Reading the interface of a minibinder, one variant at a time

The target is a helix-turn-helix transcriptional regulator from Agathobaculum, or possibly one domain of it: MKIKDMISPTVNEGALRDFSQNMQRRRAQLGLTYQDLSNRTGMSKSTLQRYETGAIQNISRNKLEILAKGLNMTVEQLLGCEDYLTASRNEMDVFIEQLSCLGYEVETTAMPESEQIEYLSQGYELEDDGKPDIVWVRNRRDNKCYQMAWDQLHALKDNIYNFADFLMNKAINAAPIIERPENWYPIDTTE

The starting binder has 65 residues: GKLTEQEKEFIKDFFEWFQDILQRMREDYIKHAKDEEDKKKINEHFQRILDAVQSGYEEYIEMNS

Backbone model:
């Protein structure tokens, strides 16, 4: 997997620079030689040099995690994409809270090891970070339960937000254009 | 694409929640209306919006079924 494919397309060129710069800066801060980092990570000195110069643009998630650990930093810090990943995570957290307001409870469970064996035997991969693969959604009103994958929960979020946008456009087009009422609360534009 | 039956159920619940929000807004505006003419205007505005979102919901389900 190319390093740029792990982060937003809008920052691909900058992200490659950030990775090599972040690696170089952190290694210097820790006072590590390439030999020291090689000892920590099990990677050859030449491979580490090639990552730091940008000569290698492919890294597995597992090797990226090993490299970040050897540098005492998170993968997100090493990639320079912490804000993007944080924003995406917060969006899903907000959606799950909105489902609770609609009367749906969401729980996640790690896939049982027996199911993992069968799942892997079919050629699928588990997520590197060990995040749960199984999502349970329960409707509090009738206790019906729905099982889905994380990707299906994301698809549900997208579909509901697309519907909300569609409805908002219908509502706006139906609303008359009128002058703002005198007693309407102002938008806060201070300081 | 095509919505699953489970997705339609979630969308229906979201739509009903949205209608409830609009009705509560209507009630709040009526509560603060100056006179009966103002109440009439408020009711007409919200009814147009409620009718449009009802038609929008029906259209969205039909388009994605």
């Amino acid at each position: 997997m190319k390093i740029k494919d792990m982060i937003s397309p809008t920052v691909n060129e900058g992200a490659l620079r950030d990775f090599s710069q972040n690696m170089q800066r952190r290694r210097a801060q820790l006072g590590l030689t390439y030999q020291d980092l090689s000892n920590r990570t099990g990677m050859s000195k030449s491979t580490l040099q090639r990552y730091e110069t940008g000569a290698i643009q492919n890294i597995s998630r597992n090797k990226l995690e090993i490299l970040a650990k050897g540098l005492n930093m998170t993968v997100e810090q090493l990639l320079g994409c912490e804000d993007y990943l944080t924003a995406s995570r917060n969006e899903m957290d907000v959606f799950i809270e909105q489902l609770s307001c609609l009367g749906y409870e969401v729980e996640t469970t790690a896939m049982p090891e027996s199911e993992q064996i069968e799942y892997l035997s079919q050629g699928y991969e588990l997520e590197d970070d060990g995040k749960p693969d199984i999502v349970w959604v329960r409707n509090r009103r009738d206790n019906k339960c729905y099982q889905m994958a994380w990707d299906q929960l994301h698809a549900l979020k997208d579909n509901i937000y697309n519907f909300a946008d569609f409805l908002m456009n219908k509502a706006i087009n139906a609303a008359p254009i009128i002058e703002r009422p005198e007693n309407w609360y102002p938008i806060d534009t201070t300081e | 694409g095509k919505l699953t039956e489970q997705e339609k159920e979630f969308i229906k619940d979201f739509f009903e929640w949205f209608q409830d929000i609009l009705q509560r807004m209507r009630e709040d505006y009526i509560k603060h209306a100056k006179d009966e003419e103002d109440k009439k205007k408020i009711n007409e505005h919200f009814q147009r919006i409620l009718d449009a979102v009802q038609s929008g919901y029906e259209e969205y389900i039909e388009m994605n079924s």

The site is largely helical and hydrophobic. The binder's first helix lies against target Leu156, Ile160, Phe163 and Leu167 and reaches the strand residues Tyr104, Val137 and Tyr146. Its second helix covers target Phe163, Phe166, Ala171 and the loop at Ala175 and Pro176.

All structures and binding outcomes here come from computation, with nothing measured. Each variant is made from the parent, the best design so far, and compared with it. Mutations always refer to the binder.

1. E9D shortens Glu9, which hydrogen-bonds from the first helix to target Tyr146. Predicted binding is about the same, and the parent stays. Asp9 only grazes target Tyr104 and Tyr146, and binder Phe14 loses contact with target Leu102, suggesting that neither lost interaction contributes much.

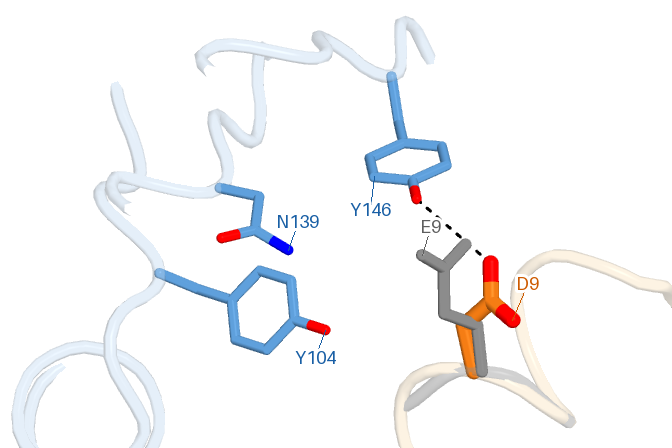
E9D beside target Tyr104, Asn139 and Tyr146, with the old side chain gray, the new one orange and target residues blue. Each close-up shows one of several predicted models, with close polar atoms joined by dashes; the discussion ignores those that don't recur across predictions.

2. R48W replaces a second-helix arginine that just brushes target Ala174 and Pro176. The mutation is predicted to weaken binding and is dropped. The variant cannot be placed reliably on the target, so there are no contacts to explain the loss.

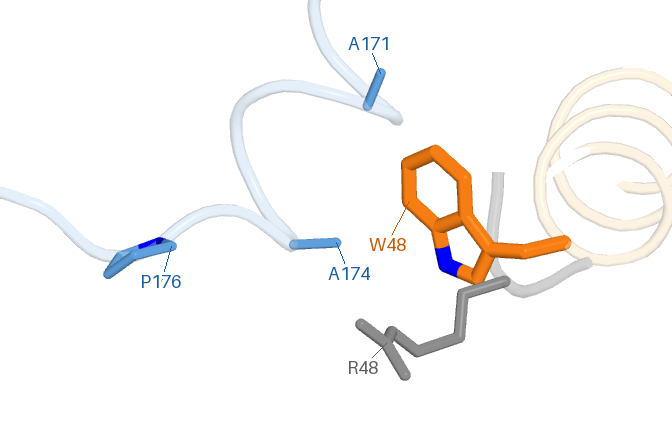
R48W with target Ala171, Ala174 and Pro176.

3. I11M changes a first-helix isoleucine resting against target Phe163. It is predicted to strengthen binding, and this variant becomes the parent. Met11 keeps that contact and adds target Asn159 and Ile160. Nearby, binder Phe14 trades target Ile160 for Leu167, and binder Phe18 gains target Ala171. The longer, unbranched methionine probably follows the target helix more closely.

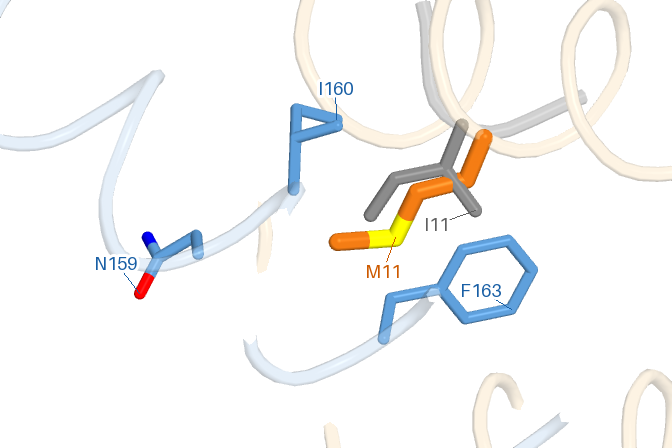
I11M with target Asn159, Ile160 and Phe163.

4. E9D is tried on the new parent, where Glu9 hydrogen-bonds to target Asn139 and Tyr146 and sits near the like charge of Asp142. Predicted binding holds level, so the mutation is not kept. Asp9 retains the bond to target Tyr146 and forms a salt bridge with Lys144, apparently exchanging one set of polar contacts for another of similar worth.

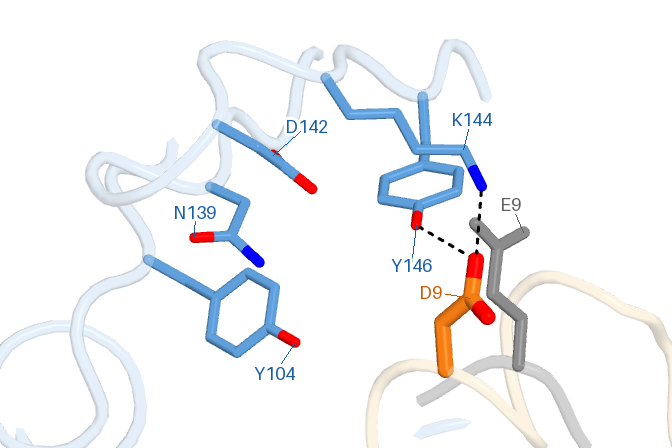
E9D with target Tyr104, Asn139, Asp142, Lys144 and Tyr146.

5. D13L+F18Y alters two first-helix residues. Asp13 lies against target Tyr104, hydrogen-bonds to it and forms a salt bridge with Arg141, while Phe18 touches target Leu167, Met168 and Ala171. The pair is predicted to weaken binding and is discarded. Leu13 keeps only the packing, Tyr18 loses target Ala171, and binder Phe14 and Phe15 lose target Leu167, though new contacts appear elsewhere. Losing the polar bonds of Asp13 is a plausible cause, but the two effects are not separated.

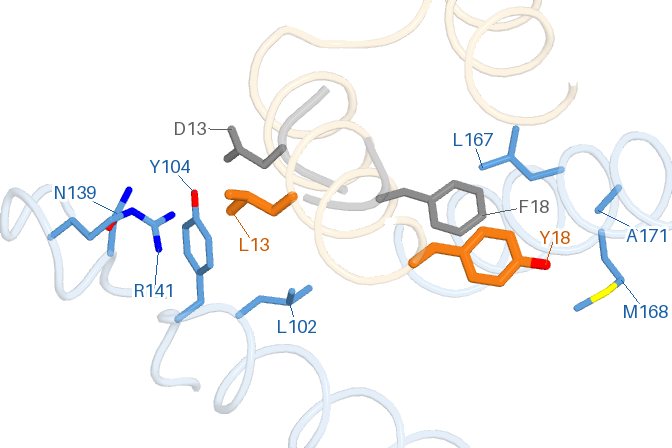
D13L+F18Y with target Leu102, Tyr104, Asn139, Arg141, Leu167, Met168 and Ala171.

6. M11R puts arginine where methionine meets target Asn159, Ile160 and Phe163. This is predicted to weaken binding greatly, and Met11 stays. No dependable bound arrangement emerges. A likely reason is the cost of stripping water from a charged group on a mostly nonpolar patch.

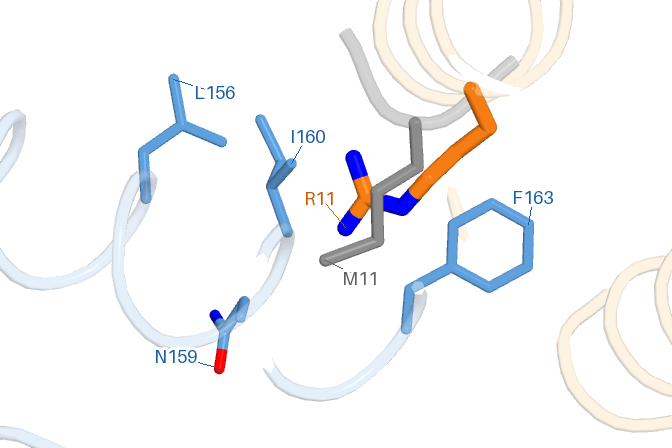
M11R with target Leu156, Asn159, Ile160 and Phe163.

7. E7D+R48Q changes one residue in each helix. Glu7 touches target Leu156 and hydrogen-bonds to Asn159, while Arg48 skims target Ala174. The prediction shows little change in binding, and the parent stands. Asp7 still bonds to target Asn159, Gln48 remains marginal, and binder Phe10 picks up target Ile160. The preserved hydrogen bond may be why the shorter acid suffices.

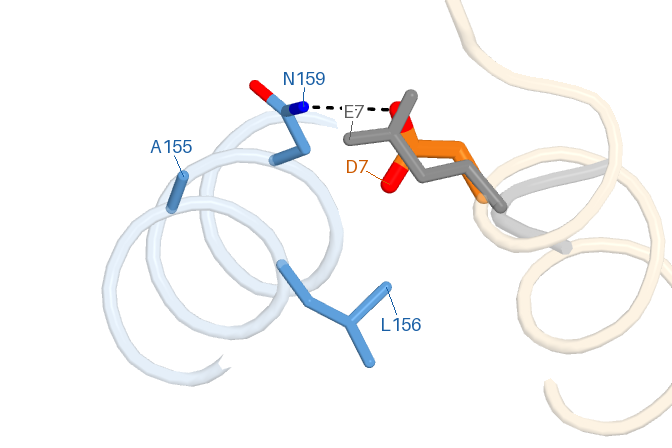
E7D with target Ala155, Leu156 and Asn159.

8. Y60D replaces a second-helix tyrosine lying against target Phe163 and Phe166. Binding is predicted to weaken sharply, so Tyr60 is retained. The binder's placement becomes uncertain. A small, charged aspartate presumably cannot cover two phenylalanines as a broad aromatic ring does.

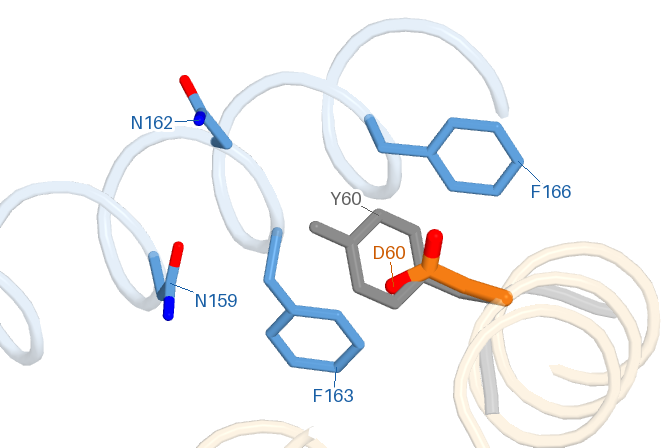
Y60D, laid onto the parent's pose, with target Asn159, Asn162, Phe163 and Phe166.

9. F10I replaces a first-helix phenylalanine lying against target Tyr104, Val137, Tyr146 and Leu156. The mutation is predicted to strengthen binding greatly and is carried forward. Ile10 keeps target Tyr104 and Leu156 but exchanges Val137 and Tyr146 for Leu99 and Ile160. Binder Glu9 also settles against target Tyr104. The compact, branched side chain seems to fit among the target's aliphatic residues better than the flat ring, so shape may matter more than size.

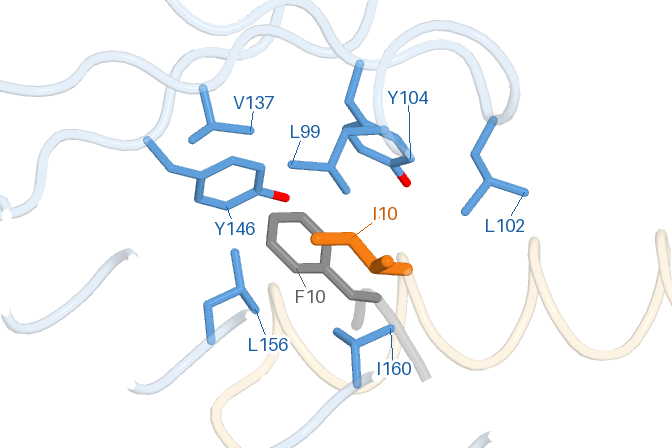
F10I with target Leu99, Leu102, Tyr104, Val137, Tyr146, Leu156 and Ile160.

10. Q6L+E9D acts early in the first helix. Gln6 touches target Tyr146, while Glu9 touches target Tyr104, hydrogen-bonds to Asn139 and lies near Asp142. Together the mutations are predicted to strengthen binding, and both enter the parent. Leu6 spreads over target Tyr104, Val137 and Tyr146, surface that binder Phe10 once covered. Asp9 makes a backbone hydrogen bond with target Tyr104. Since E9D alone made little difference in earlier parents, the leucine's packing is the likelier source, although Q6L is not tested alone.

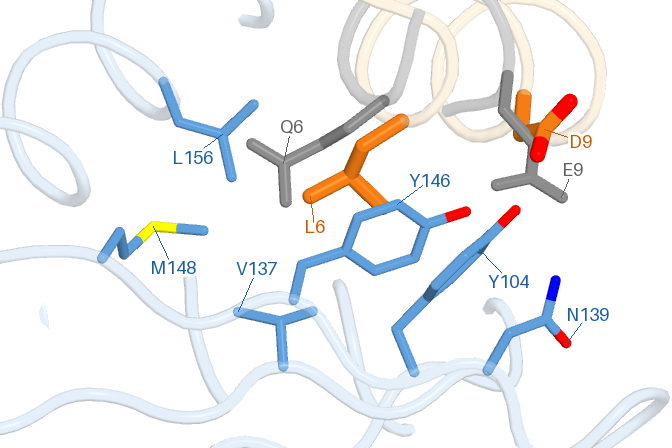
Q6L+E9D with target Tyr104, Val137, Asn139, Tyr146, Met148 and Leu156.

11. I10L+Y60H changes Ile10, which contacts target Leu99, Tyr104, Leu156 and Ile160, and Tyr60, which spans target Phe163 and Phe166. The combination is predicted to weaken binding and is set aside. Leu10 keeps the same partners, but His60 loses target Phe166, and binder Asp9 loses its backbone bond to target Tyr104. The smaller, more polar histidine may be responsible, in line with Y60D, though leucine's different branching could also matter.

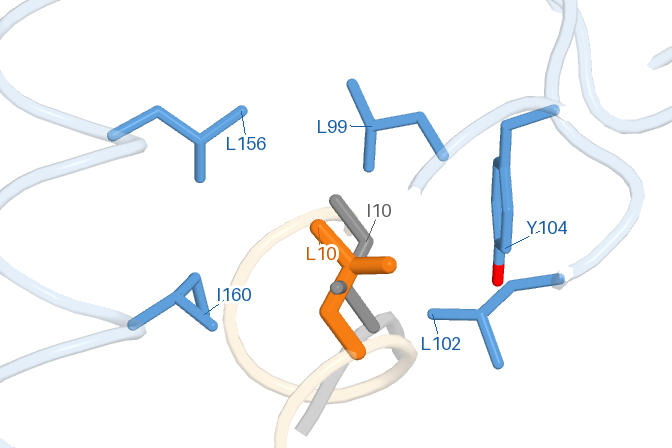
I10L with target Leu99, Leu102, Tyr104, Leu156 and Ile160.

12. R48Y+I49V alters neighbors in the second helix. Arg48 hardly reaches target Ala174 and Pro176, whereas Ile49 sits on target Ala171, Ala174 and Ala175. Binding is expected to stay much as it is, and neither mutation is adopted. Tyr48 now leans on target Ala174, and Val49 keeps the isoleucine's partners. This alanine-rich surface appears to tolerate some variation in side-chain size.

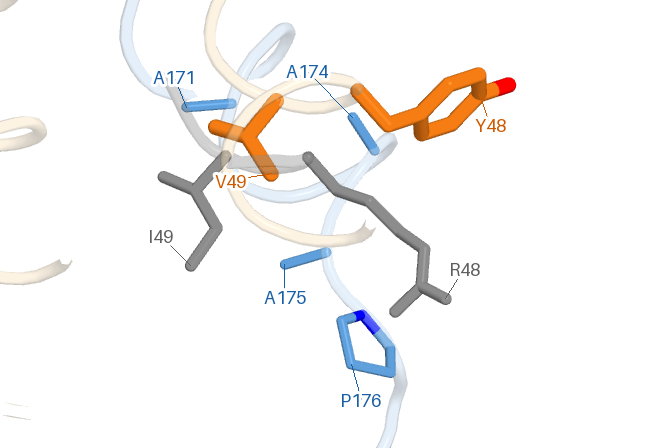
R48Y+I49V with target Ala171, Ala174, Ala175 and Pro176.

13. F15Y adds a hydroxyl to a first-helix ring that touches target Leu167. With predicted binding essentially unchanged, the parent remains. Tyr15 makes the same contact, and its hydroxyl seems to find neither a partner nor an obstacle.

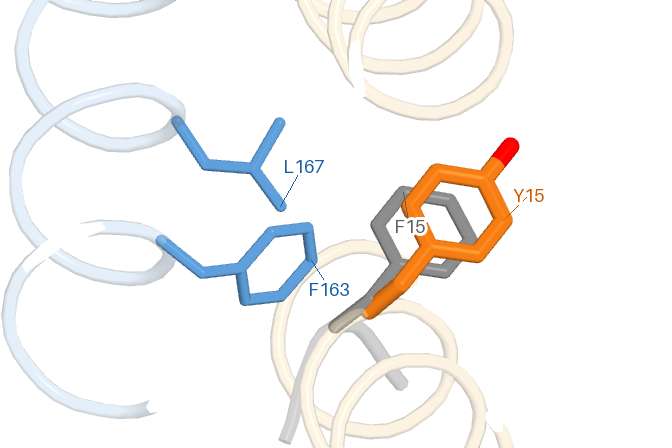
F15Y with target Phe163 and Leu167.

14. E59D shortens the second-helix glutamate that forms a salt bridge with target Lys170. No appreciable shift in binding is predicted, and Glu59 stays. Asp59 has no consistent contact with the target, which suggests the bridge is worth little, as is common when water competes for both charges.

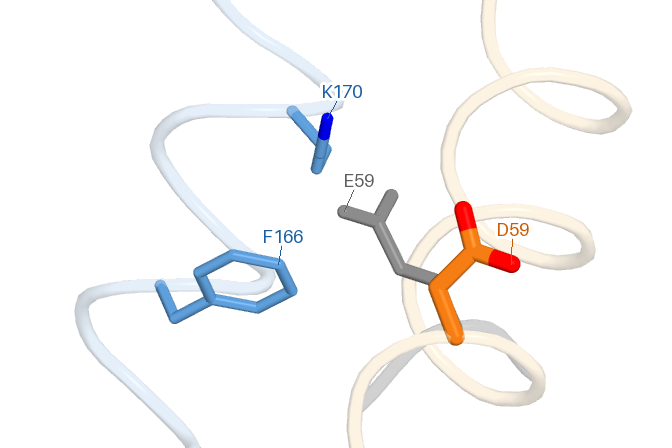
E59D with target Phe166 and Lys170.

15. F15K puts lysine in place of the ring beside target Leu167. Predicted binding is comparable to that of the parent, which is kept. Lys15 still touches that leucine, probably through its hydrocarbon stem while the charged tip stays in water.

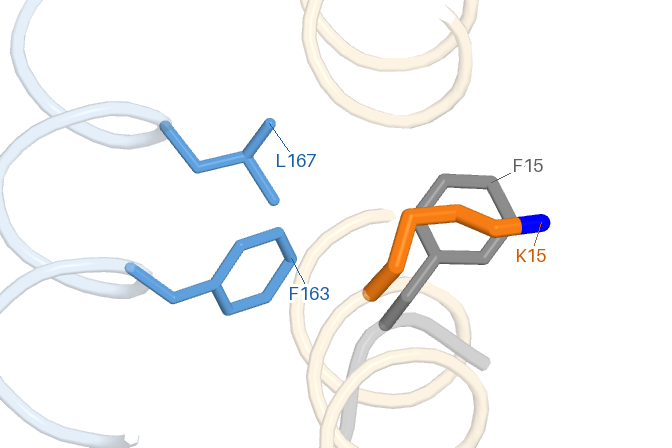
F15K with target Phe163 and Leu167.

16. F18Y+H45M changes Phe18, which contacts target Leu167, Met168 and Ala171, and the second-helix His45, which rests on target Pro176. The pair is predicted to leave binding about the same and is not carried forward. Both new residues keep those partners, and binder Phe14 gains target Met168. The apparent tolerance of Tyr18 points toward D13L as the trouble in variant 5, without proving it.

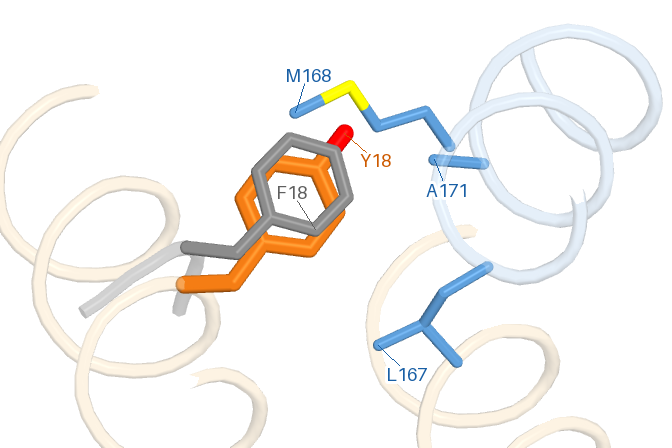
F18Y with target Leu167, Met168 and Ala171.

The best design is variant 10, which carries Q6L+E9D+F10I+I11M and is predicted to bind far more strongly than the starting binder, with a confidently modelled interface: GKLTELEKDIMKDFFEWFQDILQRMREDYIKHAKDEEDKKKINEHFQRILDAVQSGYEEYIEMNS

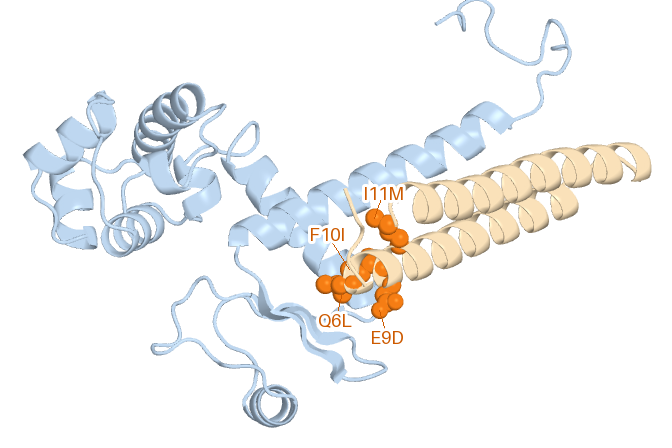
The final complex, with the target pale blue, the binder pale orange and the side chains of Q6L+E9D+F10I+I11M as orange spheres.

Against this target, the predictions favor well-fitted aliphatic side chains on the binder's first helix. Position 10 suits isoleucine, reaching target Leu99, Tyr104, Leu156 and Ile160, and position 11 suits methionine against target Ile160 and Phe163. Leucine at position 6, introduced alongside Asp9, covers the target's strand residues. Binder Phe14 and Phe18 continue the hydrophobic face around target Leu167. On the second helix, the predictions favor a large aromatic at position 60, across target Phe163 and Phe166. Binder Ile49, Val53 and Tyr57 add packing, though Val53 and Tyr57, like Phe14, are untested.

Among polar residues, binder Asp13 looks worth keeping for its bonds to target Tyr104 and Arg141, while positions 7, 9 and 59 accept either acid and position 15 accepts tyrosine or lysine. The predictions argue against arginine at 11, aspartate at 60, tryptophan at 48, and the pairs D13L+F18Y and I10L+Y60H. The largest predicted losses both come from replacing a side chain packed against target Phe163 with a charged one.